# Design review: a minibinder against a Sphingobacteriaceae anti-sigma factor antagonist

The target is an anti-sigma factor antagonist from Sphingobacteriaceae.

Target sequence: MILRTHLLNNALIADIQLKEANLANAEQFKSELMSLINKGNKYVIVNFEQVIYVDSSFLGALVSALKLAMNNGGDIAVVGLNNDIRSLFQLVRLDKVFRIYTNTQEALTGA

Starting binder: SNIKKKGERAIKELGLDAEYLKREVRKLFSKGPFSPEAFKKLRKIIRELAPNASEDTIDAIALYLVIFYL

A model of the two together, with the target as the first chain:
Amino acid sequence: MILRTHLLNNALIADIQLKEANLANAEQFKSELMSLINKGNKYVIVNFEQVIYVDSSFLGALVSALKLAMNNGGDIAVVGLNNDIRSLFQLVRLDKVFRIYTNTQEALTGA
Amino acid sequence: SNIKKKGERAIKELGLDAEYLKREVRKLFSKGPFSPEAFKKLRKIIRELAPNASEDTIDAIALYLVIFYL
């Protein structure tokens, strides 16, 4: 179980319980996140605070979940990125796709 | 959040060959999604086909193709 979740202000907060988010866990992450979206959680905040490393396979998993959320009329926001991971998002322009915030509080206010 | 609509509109308005672009995406990303090197190459292809398009438009097209056709 990769995601720990709790509901706050009509958004589901999904905390990633991994230090390294890579190919070895990308499919399980995708399965868990898509299951949450299929249960009716339209607006999900994915929290990377514990994550120190991400590879392209994990980003692919995250984008697959975003496609599902958008098809259901929802969205995924991302919080807690360290500088290295934020740079990877920028290299593949996922900063233009995801709403990115420093922390969950800012994501909830839309600041 | 409207990347699908932006990408579809841009491809249509610029007269781009969507089937050609889909084939190029499949070739560039054959070894996995969201490689920075593959994304850079895709943006270059789109830029050559639409030299007057803004960087924001090129990004919208590239992200649309990778997200929805890969």
């Amino acid at each position: 179980m990769i995601l720990r979740t709790h509901l706050l202000n009509n958004a589901l907060i999904a905390d990633i319980q991994l230090k390294e988010a890579n190919l070895a866990n990308a499919e399980q992450f995708k399965s868990e996140l898509m299951s949450l979206i299929n249960k009716g959680n339209k607006y999900v905040i994915v929290n990377f605070e514990q994550v120190i490393y991400v590879d392209s396979s994990f980003l692919g998993a995250l984008v697959s979940a975003l496609k599902l959320a958008m098809n259901n009329g929802g969205d995924i926001a991302v919080v807690g990125l360290n500088n290295d991971i934020r740079s990877l998002f920028q290299l593949v322009r996922l900063d233009k796709v995801f709403r990115i915030y420093t922390n969950t509080q800012e994501a909830l206010t839309g600041a | 959040s409207n990347i699908k609509k932006k990408g579809e509109r841009a491809i249509k308005e610029l007269g781009l060959d969507a089937e050609y672009l889909k084939r190029e995406v499949r070739k560039l990303f054959s070894k996995g999604p969201f490689s920075p090197e593959a994304f850079k190459k895709l943006r270059k292809i789109i830029r050559e086909l639409a030299p007057n398009a803004s960087e924001d438009t090129i990004d919208a097209i590239a992200l649309y193709l990778v997200i929805f056709y890969l």

All structures and changes in binding described here are computed predictions, not measurements.

## 1. F34L

In the starting binder, which is the first template, loop residue F34 rests against target L59, G60, V63, V92 and L94. The F34L variant is predicted to keep the template's binding strength. Leucine gives up that packing, but its backbone hydrogen-bonds to target S56, and the binder's F68 backbone gains a bond to target K67. These changes may offset each other, and the template keeps F34.

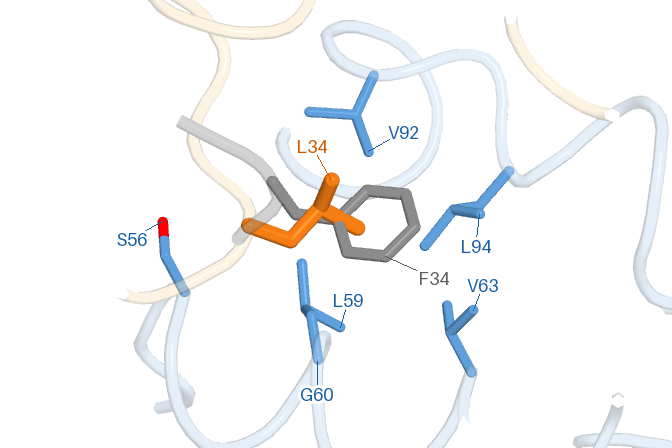
F34L, with the old side chain in gray, the new one in orange and target S56, L59, G60, V63, V92 and L94 in blue. Only one of the repeated predictions is pictured each time, with dashes for its possible hydrogen bonds; the description keeps to bonds found in a majority of the models.

## 2. P33H/S35I

In the same binder loop, P33 grazes target S56 and G60, while S35 grazes S56 and V92. Against the template, P33H/S35I likely loses on predicted binding. The variant has no reliable placement on the target, so contacts cannot show which mutation is responsible.

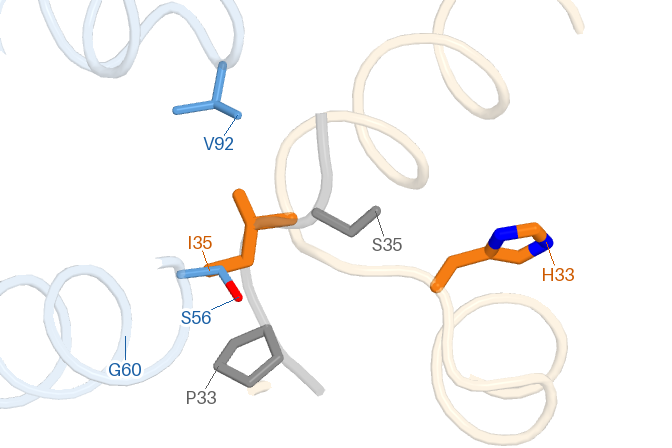
P33H/S35I laid onto the template's pose, beside target S56, G60 and V92.

## 3. R47Q

R47, on binder helix 3, makes no lasting contact with the target. In the model, R47Q appears to be neutral and is not kept. Glutamine makes no lasting contact either, which suggests that this positive charge matters little to the interface.

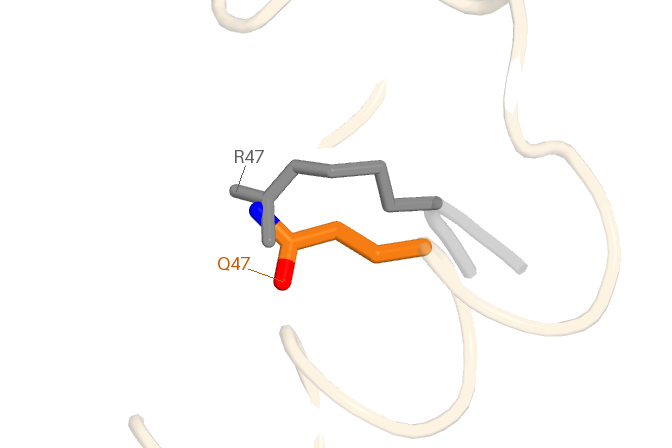
R47Q, with no target residue close enough to draw.

## 4. F34Q/P36V

Binder F34 covers the nonpolar patch around target L59, V92 and L94, and P36 on helix 3 leans on target V92. The modelled interaction of the F34Q/P36V variant loses strength against the template. No dependable bound arrangement emerges. A polar amide plausibly suits this patch poorly, although losing the rigid proline could also contribute.

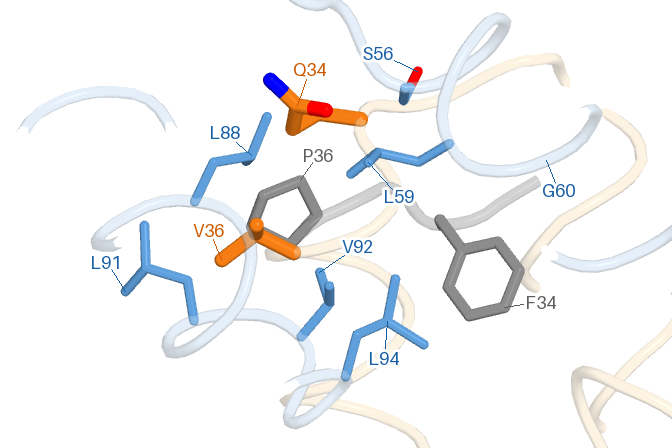
F34Q/P36V superimposed on the template's pose, with target S56, L59, G60, L88, L91, V92 and L94.

## 5. D59A

D59, on binder helix 4, lies against target R93 and forms a salt bridge with it. Against the template, D59A likely loses heavily on predicted binding. The binder no longer finds a convincing position. Alanine removes the carboxylate, so the bridge is probably an anchor, and it may also offset the repulsion between binder R43 and target R93.

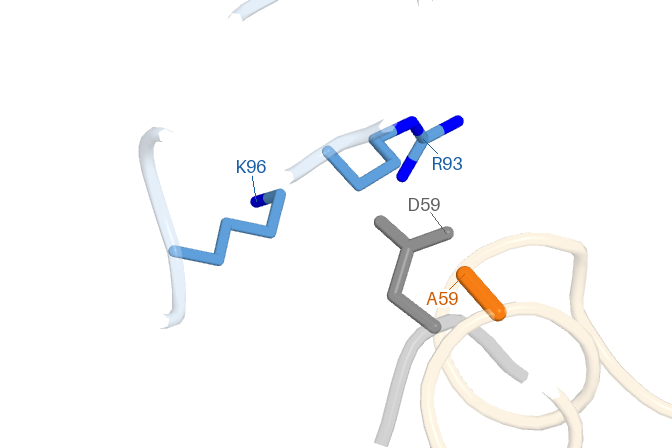
D59A beside target R93 and K96.

## 6. K27E

K27 sits on binder helix 2, with no persistent target contact. By prediction, K27E appears to boost binding, and the variant becomes the template. E27 has no persistent contact either, so direct interactions do not explain the gain. A more negative binder may suit a site bearing target K67, R93 and K96, or the mutation may help the binder's own fold.

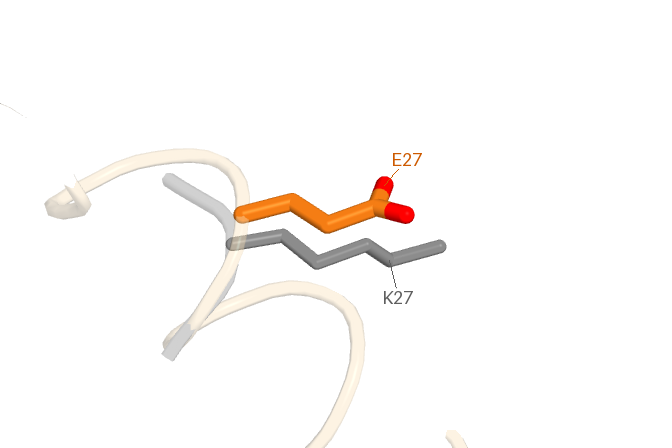
K27E, with no target residue near enough to show.

## 7. F34M/F68I

Binder F34 contacts target L59, G60, V63, V92 and L94, while F68 on helix 4 meets target M70. The F34M/F68I variant makes a weaker predicted interaction than the template. M34 retains most of the patch but loses target V63, and I68 has no steady partner. Reduced nonpolar contact at either position could account for the loss.

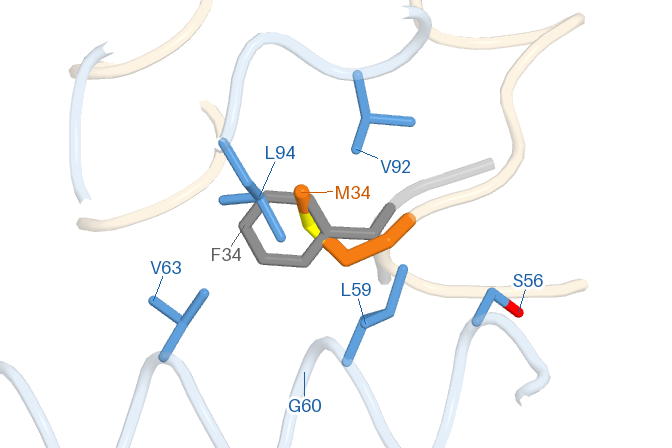
F34M among target S56, L59, G60, V63, V92 and L94.

## 8. P33A/F34L

In the current template, binder P33 hydrogen-bonds through its backbone to target S56 and rests on G60, while F34 occupies the nonpolar patch. Against the template, P33A/F34L likely wins by a wide margin on predicted binding, and both mutations carry forward.

A33 now sits against target S56. L34 makes a backbone-to-backbone hydrogen bond with S56 while contacting L59, V92 and L94. Binder I3 reaches target V97, and the backbone bond to target K67 passes from binder I67 to F68. F34L alone is neutral in trial 1, so the gain probably depends on P33A or on the combination. Removing proline may let the loop hydrogen-bond and bury its leucine at the same time.

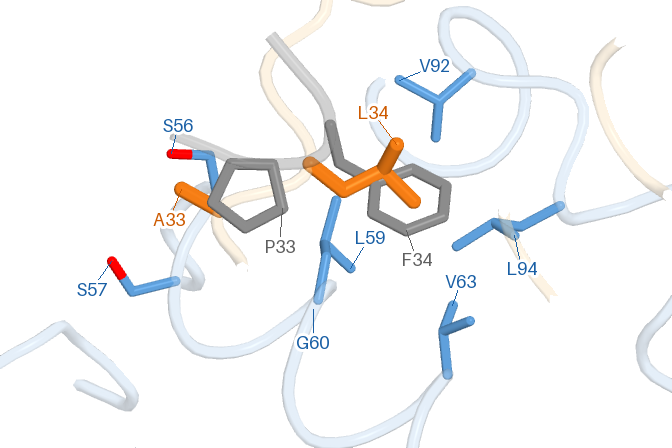
P33A/F34L with target S56, S57, L59, G60, V63, V92 and L94.

## 9. L63D/V66L

On binder helix 4, L63 lies against target R93, K96 and V97, and V66 brushes target V63. In the model, L63D/V66L appears to compromise binding. D63 gains a salt bridge to target R93, but binder D56 and D59 lose theirs to K96. L66 makes only glancing contacts, binder I67 leaves target V63, and binder L70 settles on target G60. The new charge pair probably cannot repay the lost bridges and nonpolar surface, though neither mutation is tested alone.

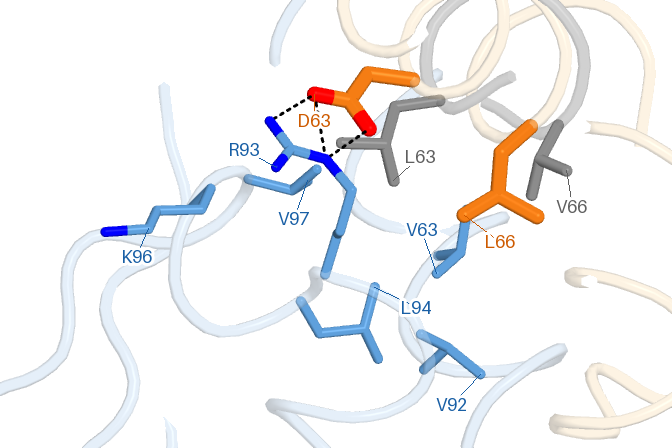
L63D/V66L facing target V63, V92, R93, L94, K96 and V97.

## 10. L34F/D56E

Binder L34 bonds to target S56 and contacts L59, V92 and L94, while D56 on helix 4 bridges to target K96. The computed interaction of the L34F/D56E variant is far weaker than the template's. F34 preserves leucine's contacts and adds target V63, but E56 has no stable partner, and binder D59 also loses K96. This points toward the longer acid fitting poorly despite its unchanged charge, although phenylalanine may carry its own cost beside A33.

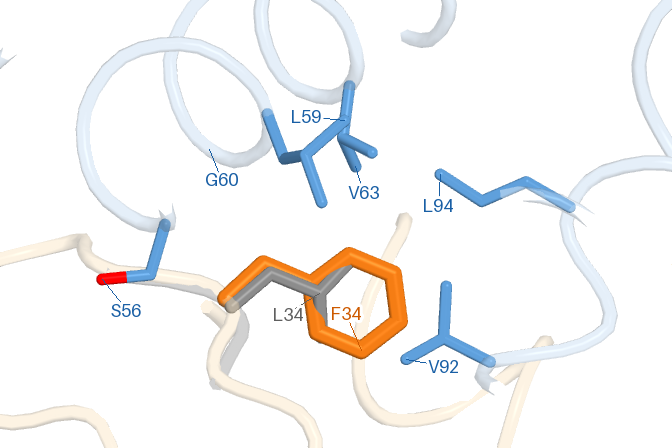
L34F against target S56, L59, G60, V63, V92 and L94.

## 11. L63Y

Binder L63 nestles among target R93, K96 and V97. Against the template, L63Y likely loses a great deal of predicted binding strength. Tyrosine keeps R93 and V97 but loses K96, and the bridge from binder D56 to K96 disappears. Farther away, binder L34 shifts from target V92 toward G60 and V63, and binder P36 leaves target L88. The ring seems too bulky for this position and may displace the binder across the site.

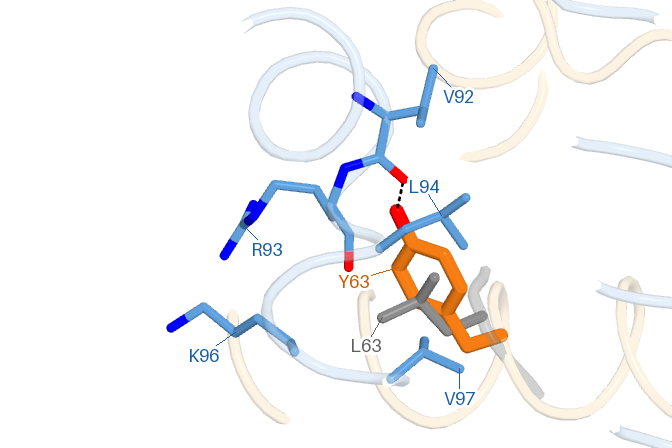
L63Y beside target V92, R93, L94, K96 and V97.

## 12. F68I

Binder F68 touches target K67 and M70, and its backbone hydrogen-bonds to K67. By prediction, F68I appears to be neutral, so the template keeps F68. Isoleucine preserves the backbone bond without the packing. Binder I67 loses target V63 and K67, while binder L70 gains target G60. The ring looks dispensable here, which hints that F34M is the costly mutation in trial 7, albeit on a different template.

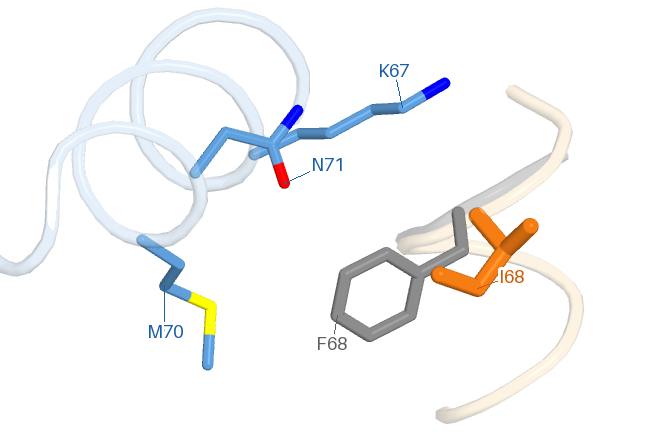
F68I near target K67, M70 and N71.

## 13. G32Q/I67P

Binder loop residue G32 skims target S56 and G60, and I67 on helix 4 fits against target V63, K67 and V97. The modelled interaction of the G32Q/I67P variant loses much of the template's strength. No trustworthy complex is obtained. Proline may distort the end of the helix, and glutamine may restrict a turn that glycine allows, but their effects cannot be separated.

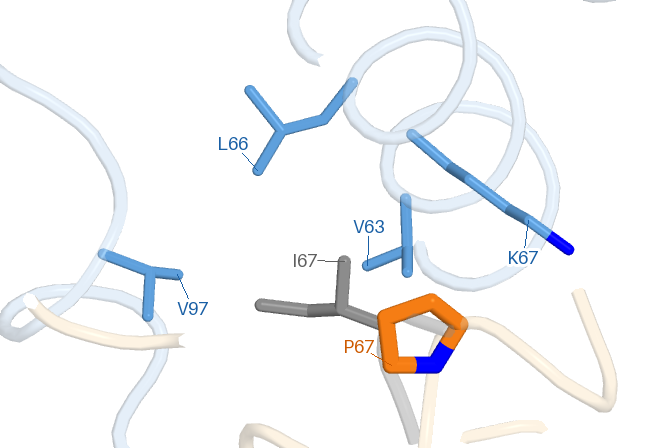
I67P overlaid on the template's pose, with target V63, L66, K67 and V97.

## 14. G32T/I67F

The same binder positions change again: G32, lightly touching target S56 and G60, and I67, seated on target V63, K67 and V97. Against the template, G32T/I67F likely loses by a large margin on predicted binding. The placement is again uncertain. Phenylalanine is nonpolar but may be too large, and the loss of glycine could equally explain both this trial and the previous one.

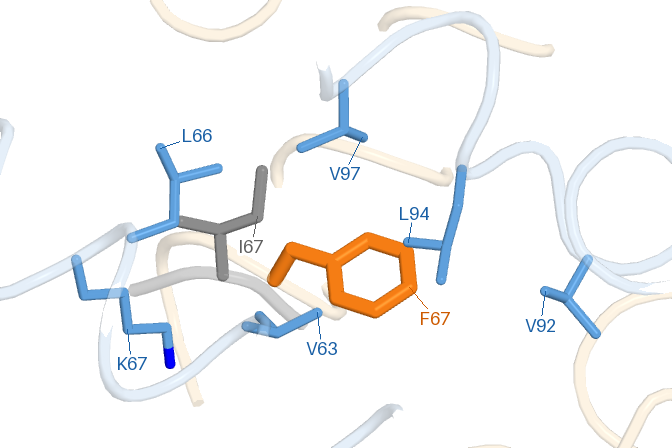
I67F with target V63, L66, K67, V92, L94 and V97.

## 15. K40M/L70Q

K40 on binder helix 3 has no steady target contact, and the binder's terminal L70 just reaches target G60. In the model, K40M/L70Q appears to boost binding, and both mutations join the template. M40 brushes target L91, while Q70 lightly touches G60, V63 and S64. Methionine may suit its nonpolar neighbor and glutamine a partly exposed edge, but such faint contacts do not firmly explain the gain or assign it to either mutation.

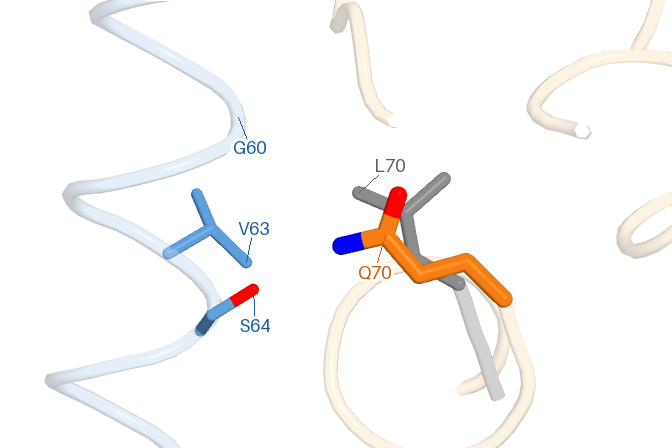
L70Q near target G60, V63 and S64.

## 16. G32S/D56W

Binder G32 now skims target S56, S57, G60 and A61, while binder D56 pairs with target K96. The G32S/D56W variant makes a far weaker predicted interaction than the template. S32 still grazes S56 and G60, but W56 finds no lasting contact, and binder D59 loses its K96 bridge too. As in trial 10, releasing K96 is a plausible cause, though replacing glycine may add to the cost.

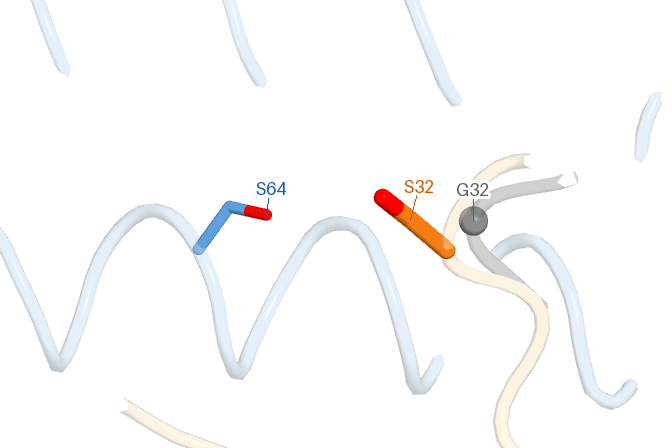
G32S with target S64.

## 17. L34Y/P36R

Binder L34 engages target S56, L59, V92 and L94, and P36 rests on target L88 and V92. Against the template, L34Y/P36R likely loses substantially on predicted binding. Y34 keeps leucine's contacts, adds target V63 and hydrogen-bonds to the V92 backbone. R36 trades target L88 for L91, and binder I67 loses target V63. These contacts do not readily explain so large a loss. The hydroxyl may be costly to bury, or arginine may be unwelcome near an already positive site.

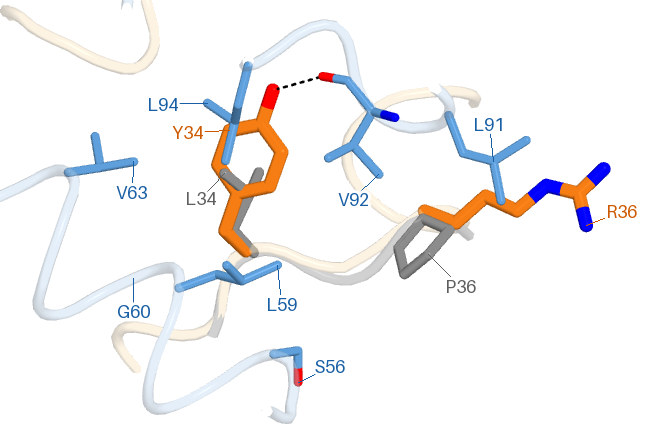
L34Y/P36R among target S56, L59, G60, V63, L91, V92 and L94.

## 18. L34S

Binder L34 holds target S56 through its backbone and L59, V92 and L94 through its side chain. By prediction, L34S appears to compromise binding severely. The variant has no well-defined position on the target. Serine offers the same backbone groups but is small and polar, so this single mutation suggests that the loop needs nonpolar bulk here.

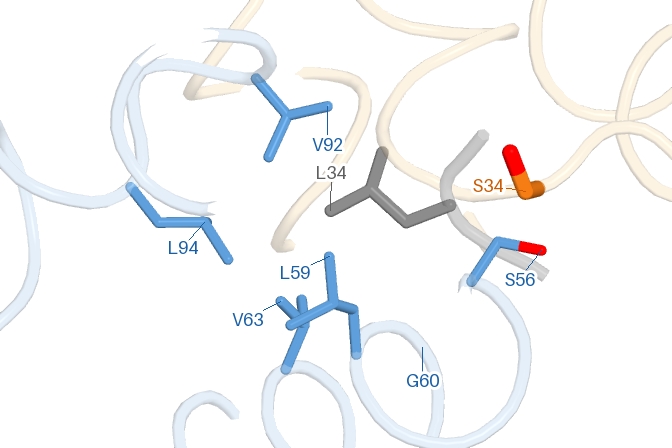
L34S placed on the template's pose, with target S56, L59, G60, V63, V92 and L94.

## The best design

The best design is the template from trial 15. It carries K27E/P33A/F34L/K40M/L70Q and is predicted to bind far better than the starting binder, with a confidently modelled interface.

Final binder: SNIKKKGERAIKELGLDAEYLKREVRELFSKGALSPEAFMKLRKIIRELAPNASEDTIDAIALYLVIFYQ

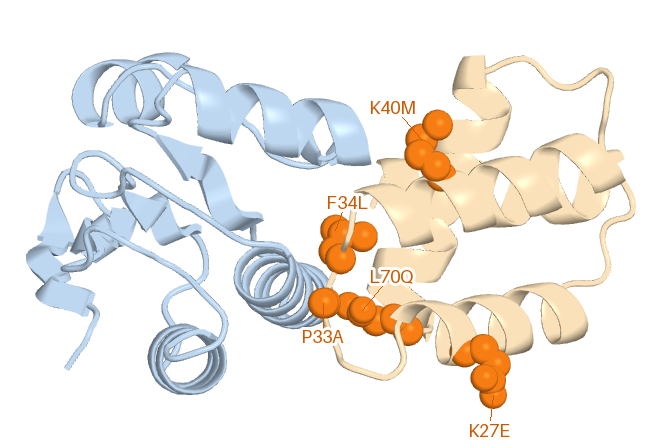
The final complex, with the target in pale blue, the binder in pale orange and side chains that differ from the start as orange spheres.

## What this target wants from a binder

The predictions favor a loop that pairs its backbone with target S56 and sets a nonpolar side chain on target L59, V92 and L94. Binder L34 preceded by A33 does this best among the variants tried, with P36 and F39 extending the contact over target L88, V92 and R93. Serine at binder position 34 is strongly disfavored. G32 is prudent to keep, since every variant replacing it fares far worse, though always alongside another mutation.

On helix 4, the predictions favor short acids next to medium-sized aliphatic residues. Binder D59 bridges to target R93 and K96, and D56 bridges to K96. Binder L63 and I67 both cover target V97, as does I3 from helix 1, and I67 also reaches target V63 and K67. The changes to avoid are removing the acid at 59, placing a bulky ring at 63 and disturbing the K96 bridges, whose loss consistently accompanies weaker predicted binding.

The periphery allows more freedom. Binder position 68 accepts isoleucine while keeping its backbone bond to target K67, and position 47 accepts glutamine. The predictions favor E27 and the M40/Q70 pair despite little direct contact. Both steps remove a lysine, but the neutral R47Q shows that shedding positive charge does not help everywhere.